# Binder design against a PadR family transcriptional regulator

Target, a transcriptional regulator of the PadR family: MASERSDLLQGTLDMLVLKIVALEPAHGYGIAHRIQQISREVLQIQQGSLYPALHRLEKRGWLKADWRESETGRDAKFYSLTRLGRKQLESETANWARLSGAVELILKTAE

Starting minibinder: SYSAEELISFAQELLEYAPELASMSDEELDELFRAVGEVMKLLEAGEEASDSEEDIRRMDFYYMMLMVLHNQVWEELEKR

Co-folded model of the target and the binder:
Amino acid sequence: MASERSDLLQGTLDMLVLKIVALEPAHGYGIAHRIQQISREVLQIQQGSLYPALHRLEKRGWLKADWRESETGRDAKFYSLTRLGRKQLESETANWARLSGAVELILKTAE
Amino acid sequence: SYSAEELISFAQELLEYAPELASMSDEELDELFRAVGEVMKLLEAGEEASDSEEDIRRMDFYYMMLMVLHNQVWEELEKR
Repeated sequence: MASERSDLLQGTLDMLVLKIVALEPAHGYGIAHRIQQISREVLQIQQGSLYPALHRLEKRGWLKADWRESETGRDAKFYSLTRLGRKQLESETANWARLSGAVELILKTAE
Repeated sequence: SYSAEELISFAQELLEYAPELASMSDEELDELFRAVGEVMKLLEAGEEASDSEEDIRRMDFYYMMLMVLHNQVWEELEKR
């Protein structure tokens, strides 16, 4: 293939961000690194996609943010999941399971 | 407190450093990181206090650009 990285649809990125933050509060750099690590570098997250997603999710009330000091003493904006964000993540996860299962059935259909 | 124009001007000055990060010292990057964070906090307060839709939209645009810069500086510091 001409490129070894894959782009994500906005809705898929939003779901993954909610999931990472549900595991533990994190700043934007940490979120992107966790997605890339867990996906074994299959997913490459562009800054132009991540930060609009964080901003959008915060404005919708699914994430909340607070400034807190890192271990190096630097103030950074950390995101955590709200109760509404938890409900949204549950919904997105169920929908993904349904859709991905349907796609697999089609792809594995023998002649 | 700062006007929307003053806050936007602060953001614009900091954004000029974006192409220079690799050539900056650790101390300069640390200082930039703190400055970007401070202007982001000022923009948050300015947006919350404003009743001008246009000013809020303008400040929000620069806020998002600073989010990117803040992380770019973080990433550069992690390389060091």

All structures and outcomes here are computed predictions, and none has been checked by experiment.

1. N71G, in helix 3 of the binder, is predicted to be helpful compared with the starting design and becomes the running best. The asparagine lies against target Y29 and Y51 and hydrogen-bonds to Y51, whereas glycine only grazes target Q47 and Y51. The lost contacts do not explain the improvement. One possibility is that removing the side chain lets the helix settle more comfortably against the target.

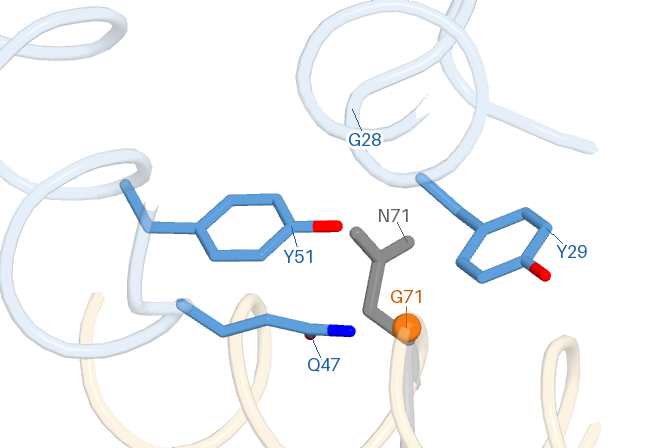
N71G is shown with target G28, Y29, Q47 and Y51, with the old side chain in gray, the new residue in orange and the target's residues in blue. The close-ups each come from a single predicted structure, whose polar contacts are dashed; the text counts only contacts that most of the models share.

2. With F33R, in binder helix 2, predicted affinity is far lower, and the change is dropped. The phenylalanine rests against target R74. Arginine keeps that contact and adds a hydrogen bond to the backbone of target D75, but it also brings a positive charge close to that of R74. Elsewhere, binder E78 reaches target Y29 and binder H70 leaves target W67. Repulsion between the arginines probably outweighs the new hydrogen bond.

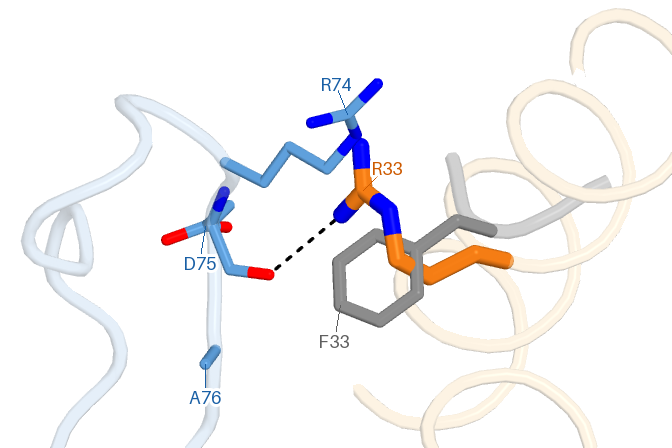
F33R is shown with target R74, D75 and A76.

3. M67S and Q72M, both in binder helix 3, are together predicted to be harmful, so neither is kept. Serine at 67 still touches target Y51, as methionine does. At 72, the glutamine's faint contact with target Q47 gives way to a methionine with no consistent partner. A small polar serine may cover the tyrosine ring less well than a long nonpolar side chain, but the effects of the two changes cannot be separated.

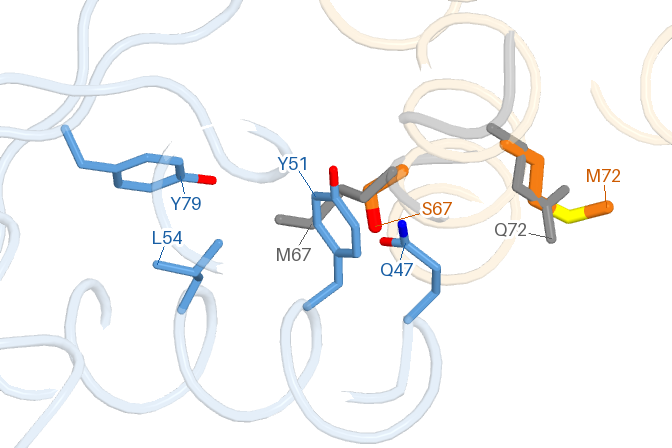
M67S and Q72M are shown with target Q47, Y51, L54 and Y79.

4. Y63P and G71Q, also in binder helix 3, give a much lower predicted affinity, and the running best stands. Binder Y63 leans on target H55 and hydrogen-bonds to target K77, while proline does neither. Glutamine at 71 restores the contacts with target Y29 and Y51 that the starting asparagine makes. Binder M67 also picks up target L54, and binder E75 loses target Y29. Proline lacks a backbone NH and may distort the helix, while refilling position 71 may undo the benefit of trial 1. Either or both could be responsible.

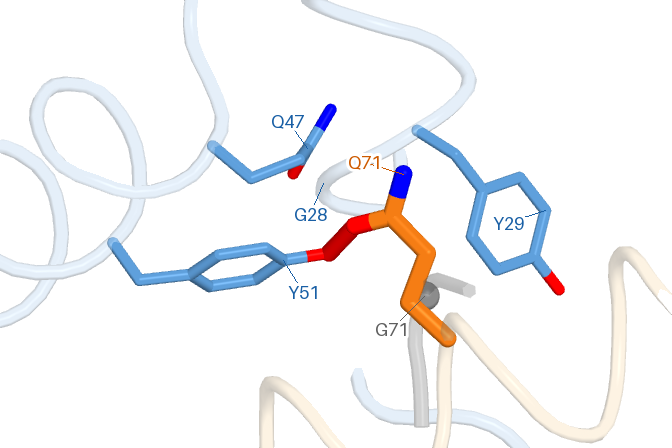
G71Q is shown with target G28, Y29, Q47 and Y51.

5. D60K, a charge reversal in binder helix 3, is predicted to be very harmful and is discarded. The aspartate sits against target H55 and hydrogen-bonds to it. Lysine gives up these interactions and places its positive charge near target K59, and binder M64 loses touch with target P52. This patch appears to suit an acidic side chain, which agrees with the salt bridge between binder D60 and target K59 in the starting model.

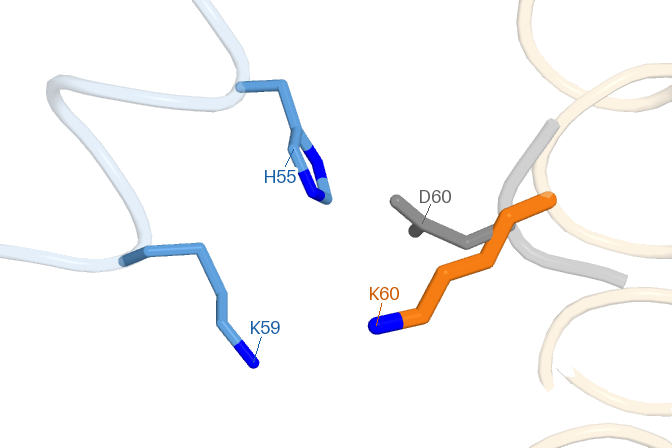
D60K is shown with target H55 and K59.

6. Q72N, in binder helix 3, leaves predicted affinity about the same, and the running best retains glutamine. Both amides just brush target Q47, so shortening the side chain by a methylene group probably alters little. Binder E38 now comes near the similarly charged target D75, with no evident net cost.

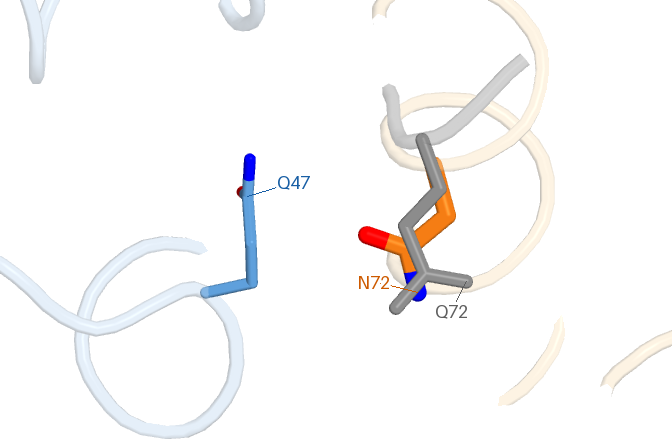
Q72N is shown with target Q47.

7. R34K in binder helix 2 and W74Y in helix 3 raise predicted affinity, and both are carried forward. Neither arginine nor lysine at 34 holds a lasting contact with the target. At 74, tryptophan lies against target H27, Y29 and S70. Tyrosine preserves these contacts, reaches target R74, and hydrogen-bonds to target H27, S70 and T72. Binder E78 also meets target Y29. A ring bearing a hydroxyl seems well matched to this partly aromatic, partly polar site, although the paired trial cannot assign the gain to W74Y alone.

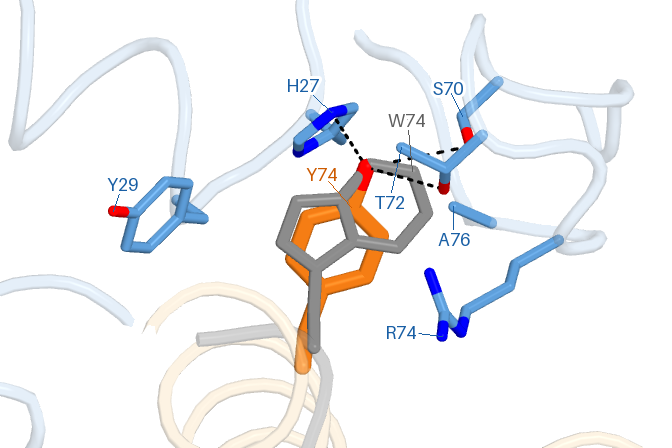
W74Y is shown with target H27, Y29, S70, T72, R74 and A76.

8. K79S, near the binder's C terminus in helix 3, is predicted to be harmless but brings no gain, and it is not adopted. Neither side chain engages the target consistently, which probably explains why the loss of length and charge matters so little.

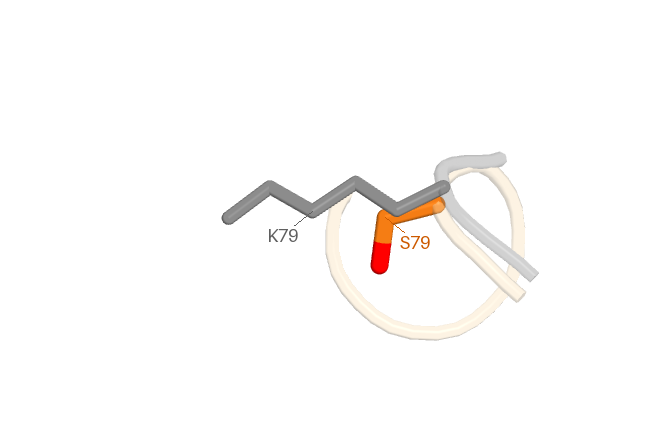
K79S is shown with no target residue near enough to draw.

9. Predicted affinity falls sharply with L77W, in binder helix 3, so leucine stays. Both leucine and tryptophan contact target R74, but with tryptophan present, binder Y74 loses its own contact with that arginine. The bulky indole may crowd the site and disturb the tyrosine one helical turn away.

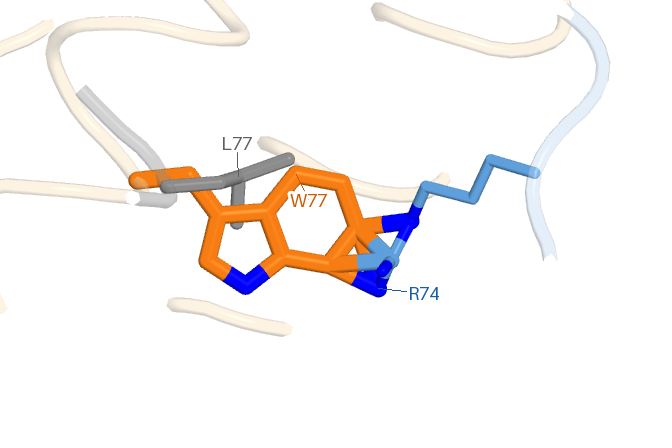
L77W is shown with target R74.

10. Y74T, in binder helix 3, is predicted to be strongly harmful and is not kept. Threonine touches only target Y29. The tyrosine's hydrogen bonds to target H27, S70 and T72 disappear, along with its packing against target H27, S70 and R74. Both side chains have a hydroxyl, so the result suggests that the ring is needed to fill the site and carry that group out to its partners.

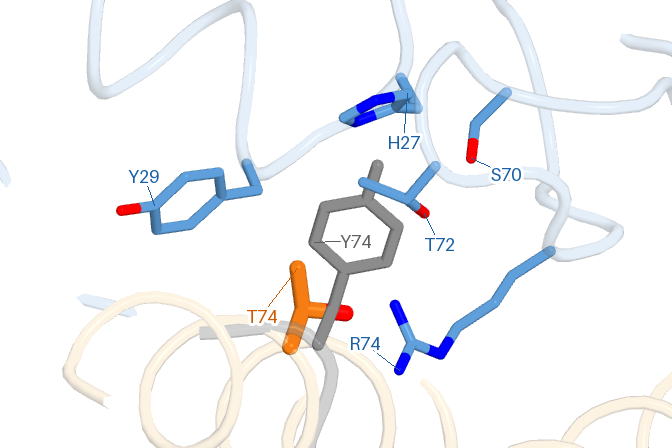
Y74T is shown with target H27, Y29, S70, T72 and R74.

11. E44V, in binder helix 2, greatly lowers predicted affinity, and the running best is unchanged. The glutamate forms a hydrogen bond with target W67 and a salt bridge with target K77. Valine, short and uncharged, makes no stable contact, and binder Y74 also slips off target R74. The likely cost is the loss of a carboxylate that can accept a hydrogen bond while pairing with a positive charge.

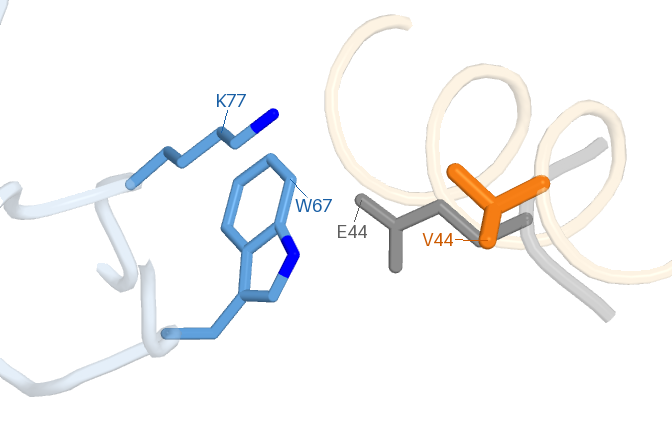
E44V is shown with target W67 and K77.

12. Predicted affinity is higher with M64V, in binder helix 3, and the change joins the running best. Just before the change, methionine contacts only target P52, whereas valine fits against both P52 and H55. A compact, branched side chain may sit more snugly beside these rings and lose less flexibility on binding. Methionine also reaches target H55 in the starting model, however, so that contact may be only part of the explanation.

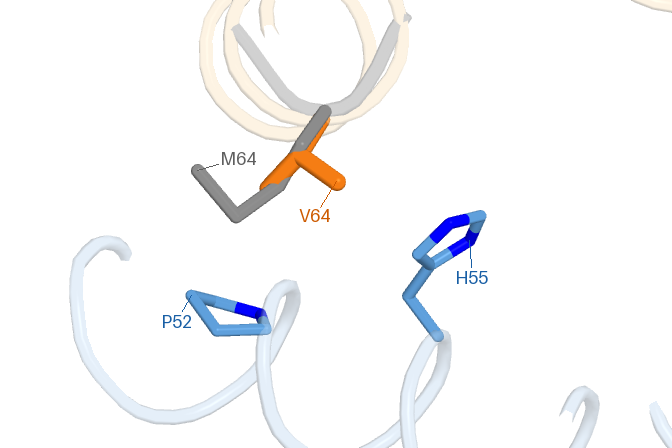
M64V is shown with target P52 and H55.

13. L77G, in binder helix 3, is predicted to be harmful and is set aside. Glycine loses the leucine's contact with target R74. Binder Y74 also loses its packing on target S70 and its hydrogen bonds to target S70 and T72. Together with trial 9, this suggests that a medium-sized side chain at 77 helps keep the tyrosine seated, since both enlarging and removing it disturb that neighbor.

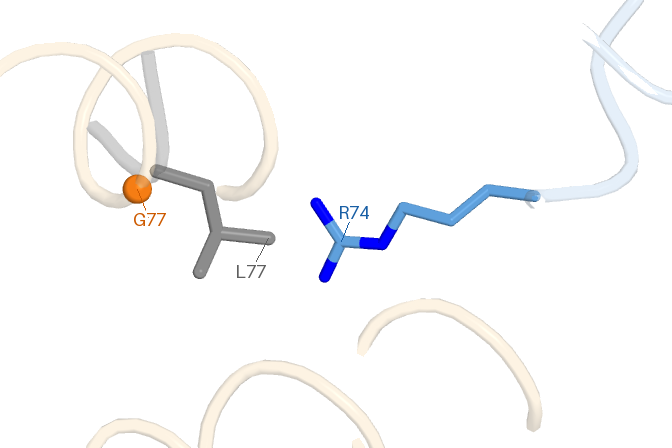
L77G is shown with target R74.

14. F33L, in binder helix 2, is predicted to be helpful and is carried forward. Leucine lies against target R74, as phenylalanine does, and the differences appear elsewhere. Binder H70 gains a hydrogen bond to the backbone of target D75, and binder G71 gains a backbone hydrogen bond with target Q47, while binder Y74 loses its hydrogen bond to target H27. The smaller side chain may let the binder shift into a better fit, without the repulsion inferred for arginine in trial 2.

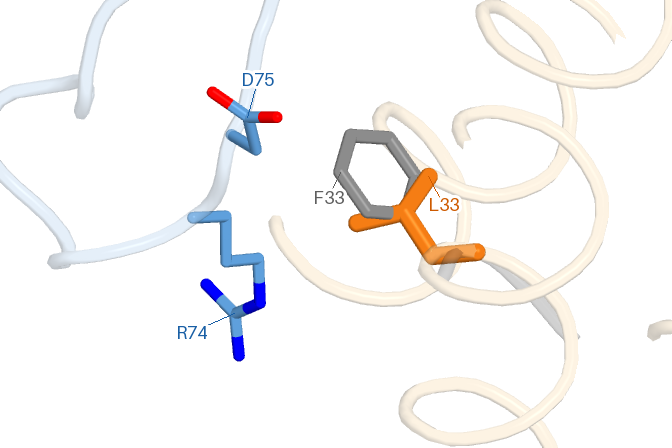
F33L is shown with target R74 and D75.

15. V68T, in binder helix 3, is predicted to be about neutral, and valine remains in the running best. Threonine maintains the contact with target Y51 and adds one with target Q47. The two side chains are close in shape, which may matter more here than polarity, and the extra contact brings no clear benefit.

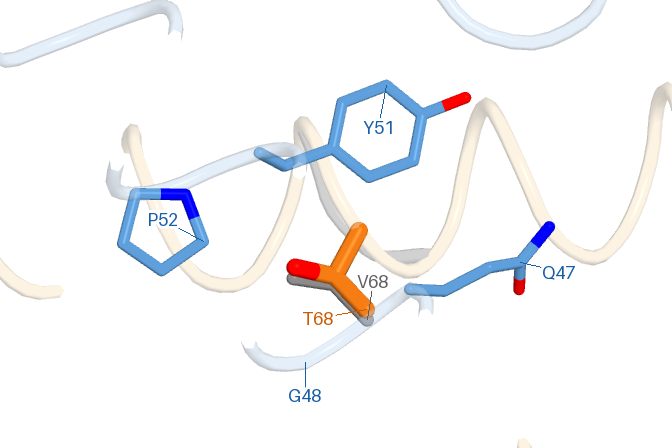
V68T is shown with target Q47, G48, Y51 and P52.

16. K41A, in binder helix 2, lowers predicted affinity and is not kept. The lysine lies along target W67 and forms a salt bridge with target D75, and alanine maintains neither interaction. The hydrogen bonds from binder E44 to target W67 and from binder H70 to the backbone of target D75 also disappear. Lysine seems to contribute through both its hydrocarbon stem and its charged tip, and it may steady neighboring contacts.

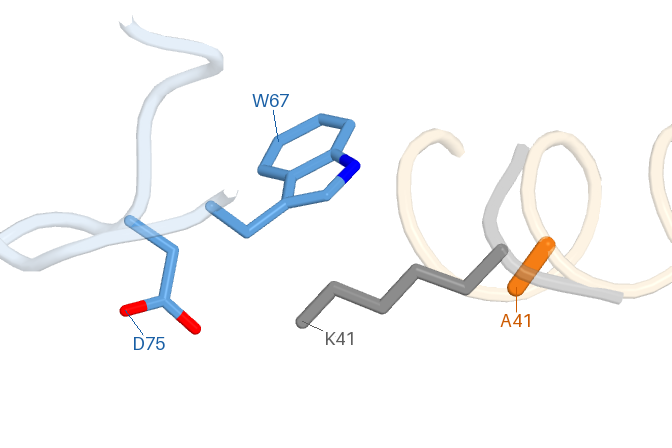
K41A is shown with target W67 and D75.

The best design overall is the one from trial 14. It carries F33L, R34K, M64V, N71G and W74Y, its predicted affinity is far higher than that of the starting design, and its interface is modelled with confidence.

Final binder: SYSAEELISFAQELLEYAPELASMSDEELDELLKAVGEVMKLLEAGEEASDSEEDIRRMDFYYVMLMVLHGQVYEELEKR

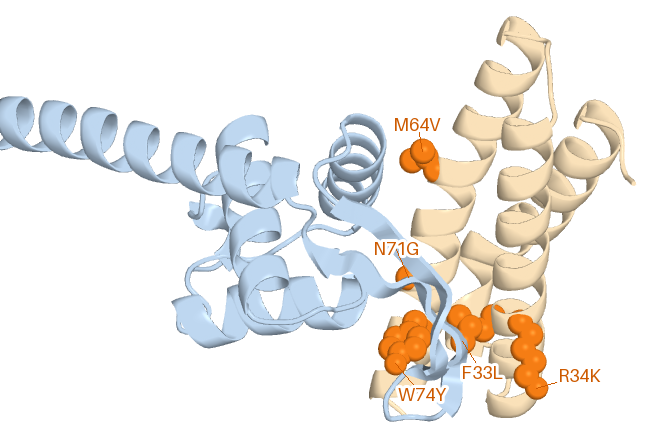
The whole final complex is shown with the target in pale blue, the binder in pale orange and the side chains that differ from the start as orange spheres.

Against this target, the predictions favor a binder whose helices 2 and 3 complement the charges they face. That means acidic residues at binder 44, facing target W67 and K77, and at binder 60, facing target H55 and K59, plus a lysine at binder 41 spanning target W67 and D75. In the final model, binder D30 and E78 also pair with target R74 and binder M40 rests on target W67, although no trial changes them.

The predictions also favor closely matched side-chain sizes. Tyrosine at binder 74 offers a ring and hydrogen bonds to the site around target H27, Y29, S70 and T72. Leucines at binder 33 and 77 suit target R74, valine at binder 64 suits target P52 and H55, and glycine is preferred at binder 71, beside target Q47. Binder Y63 and M67 seem worth preserving, though the evidence comes only from paired changes. Binder positions 68, 72 and 79 tolerate the single changes tried.

The models disfavor positive charge at binder 33 or 60, a short uncharged residue at 41, 44 or 74, and either a very large side chain or none at 77. Proline within helix 3 is probably best avoided too. More contacts at a position do not guarantee higher predicted affinity, so each change is best judged along with its effects on the rest of the interface.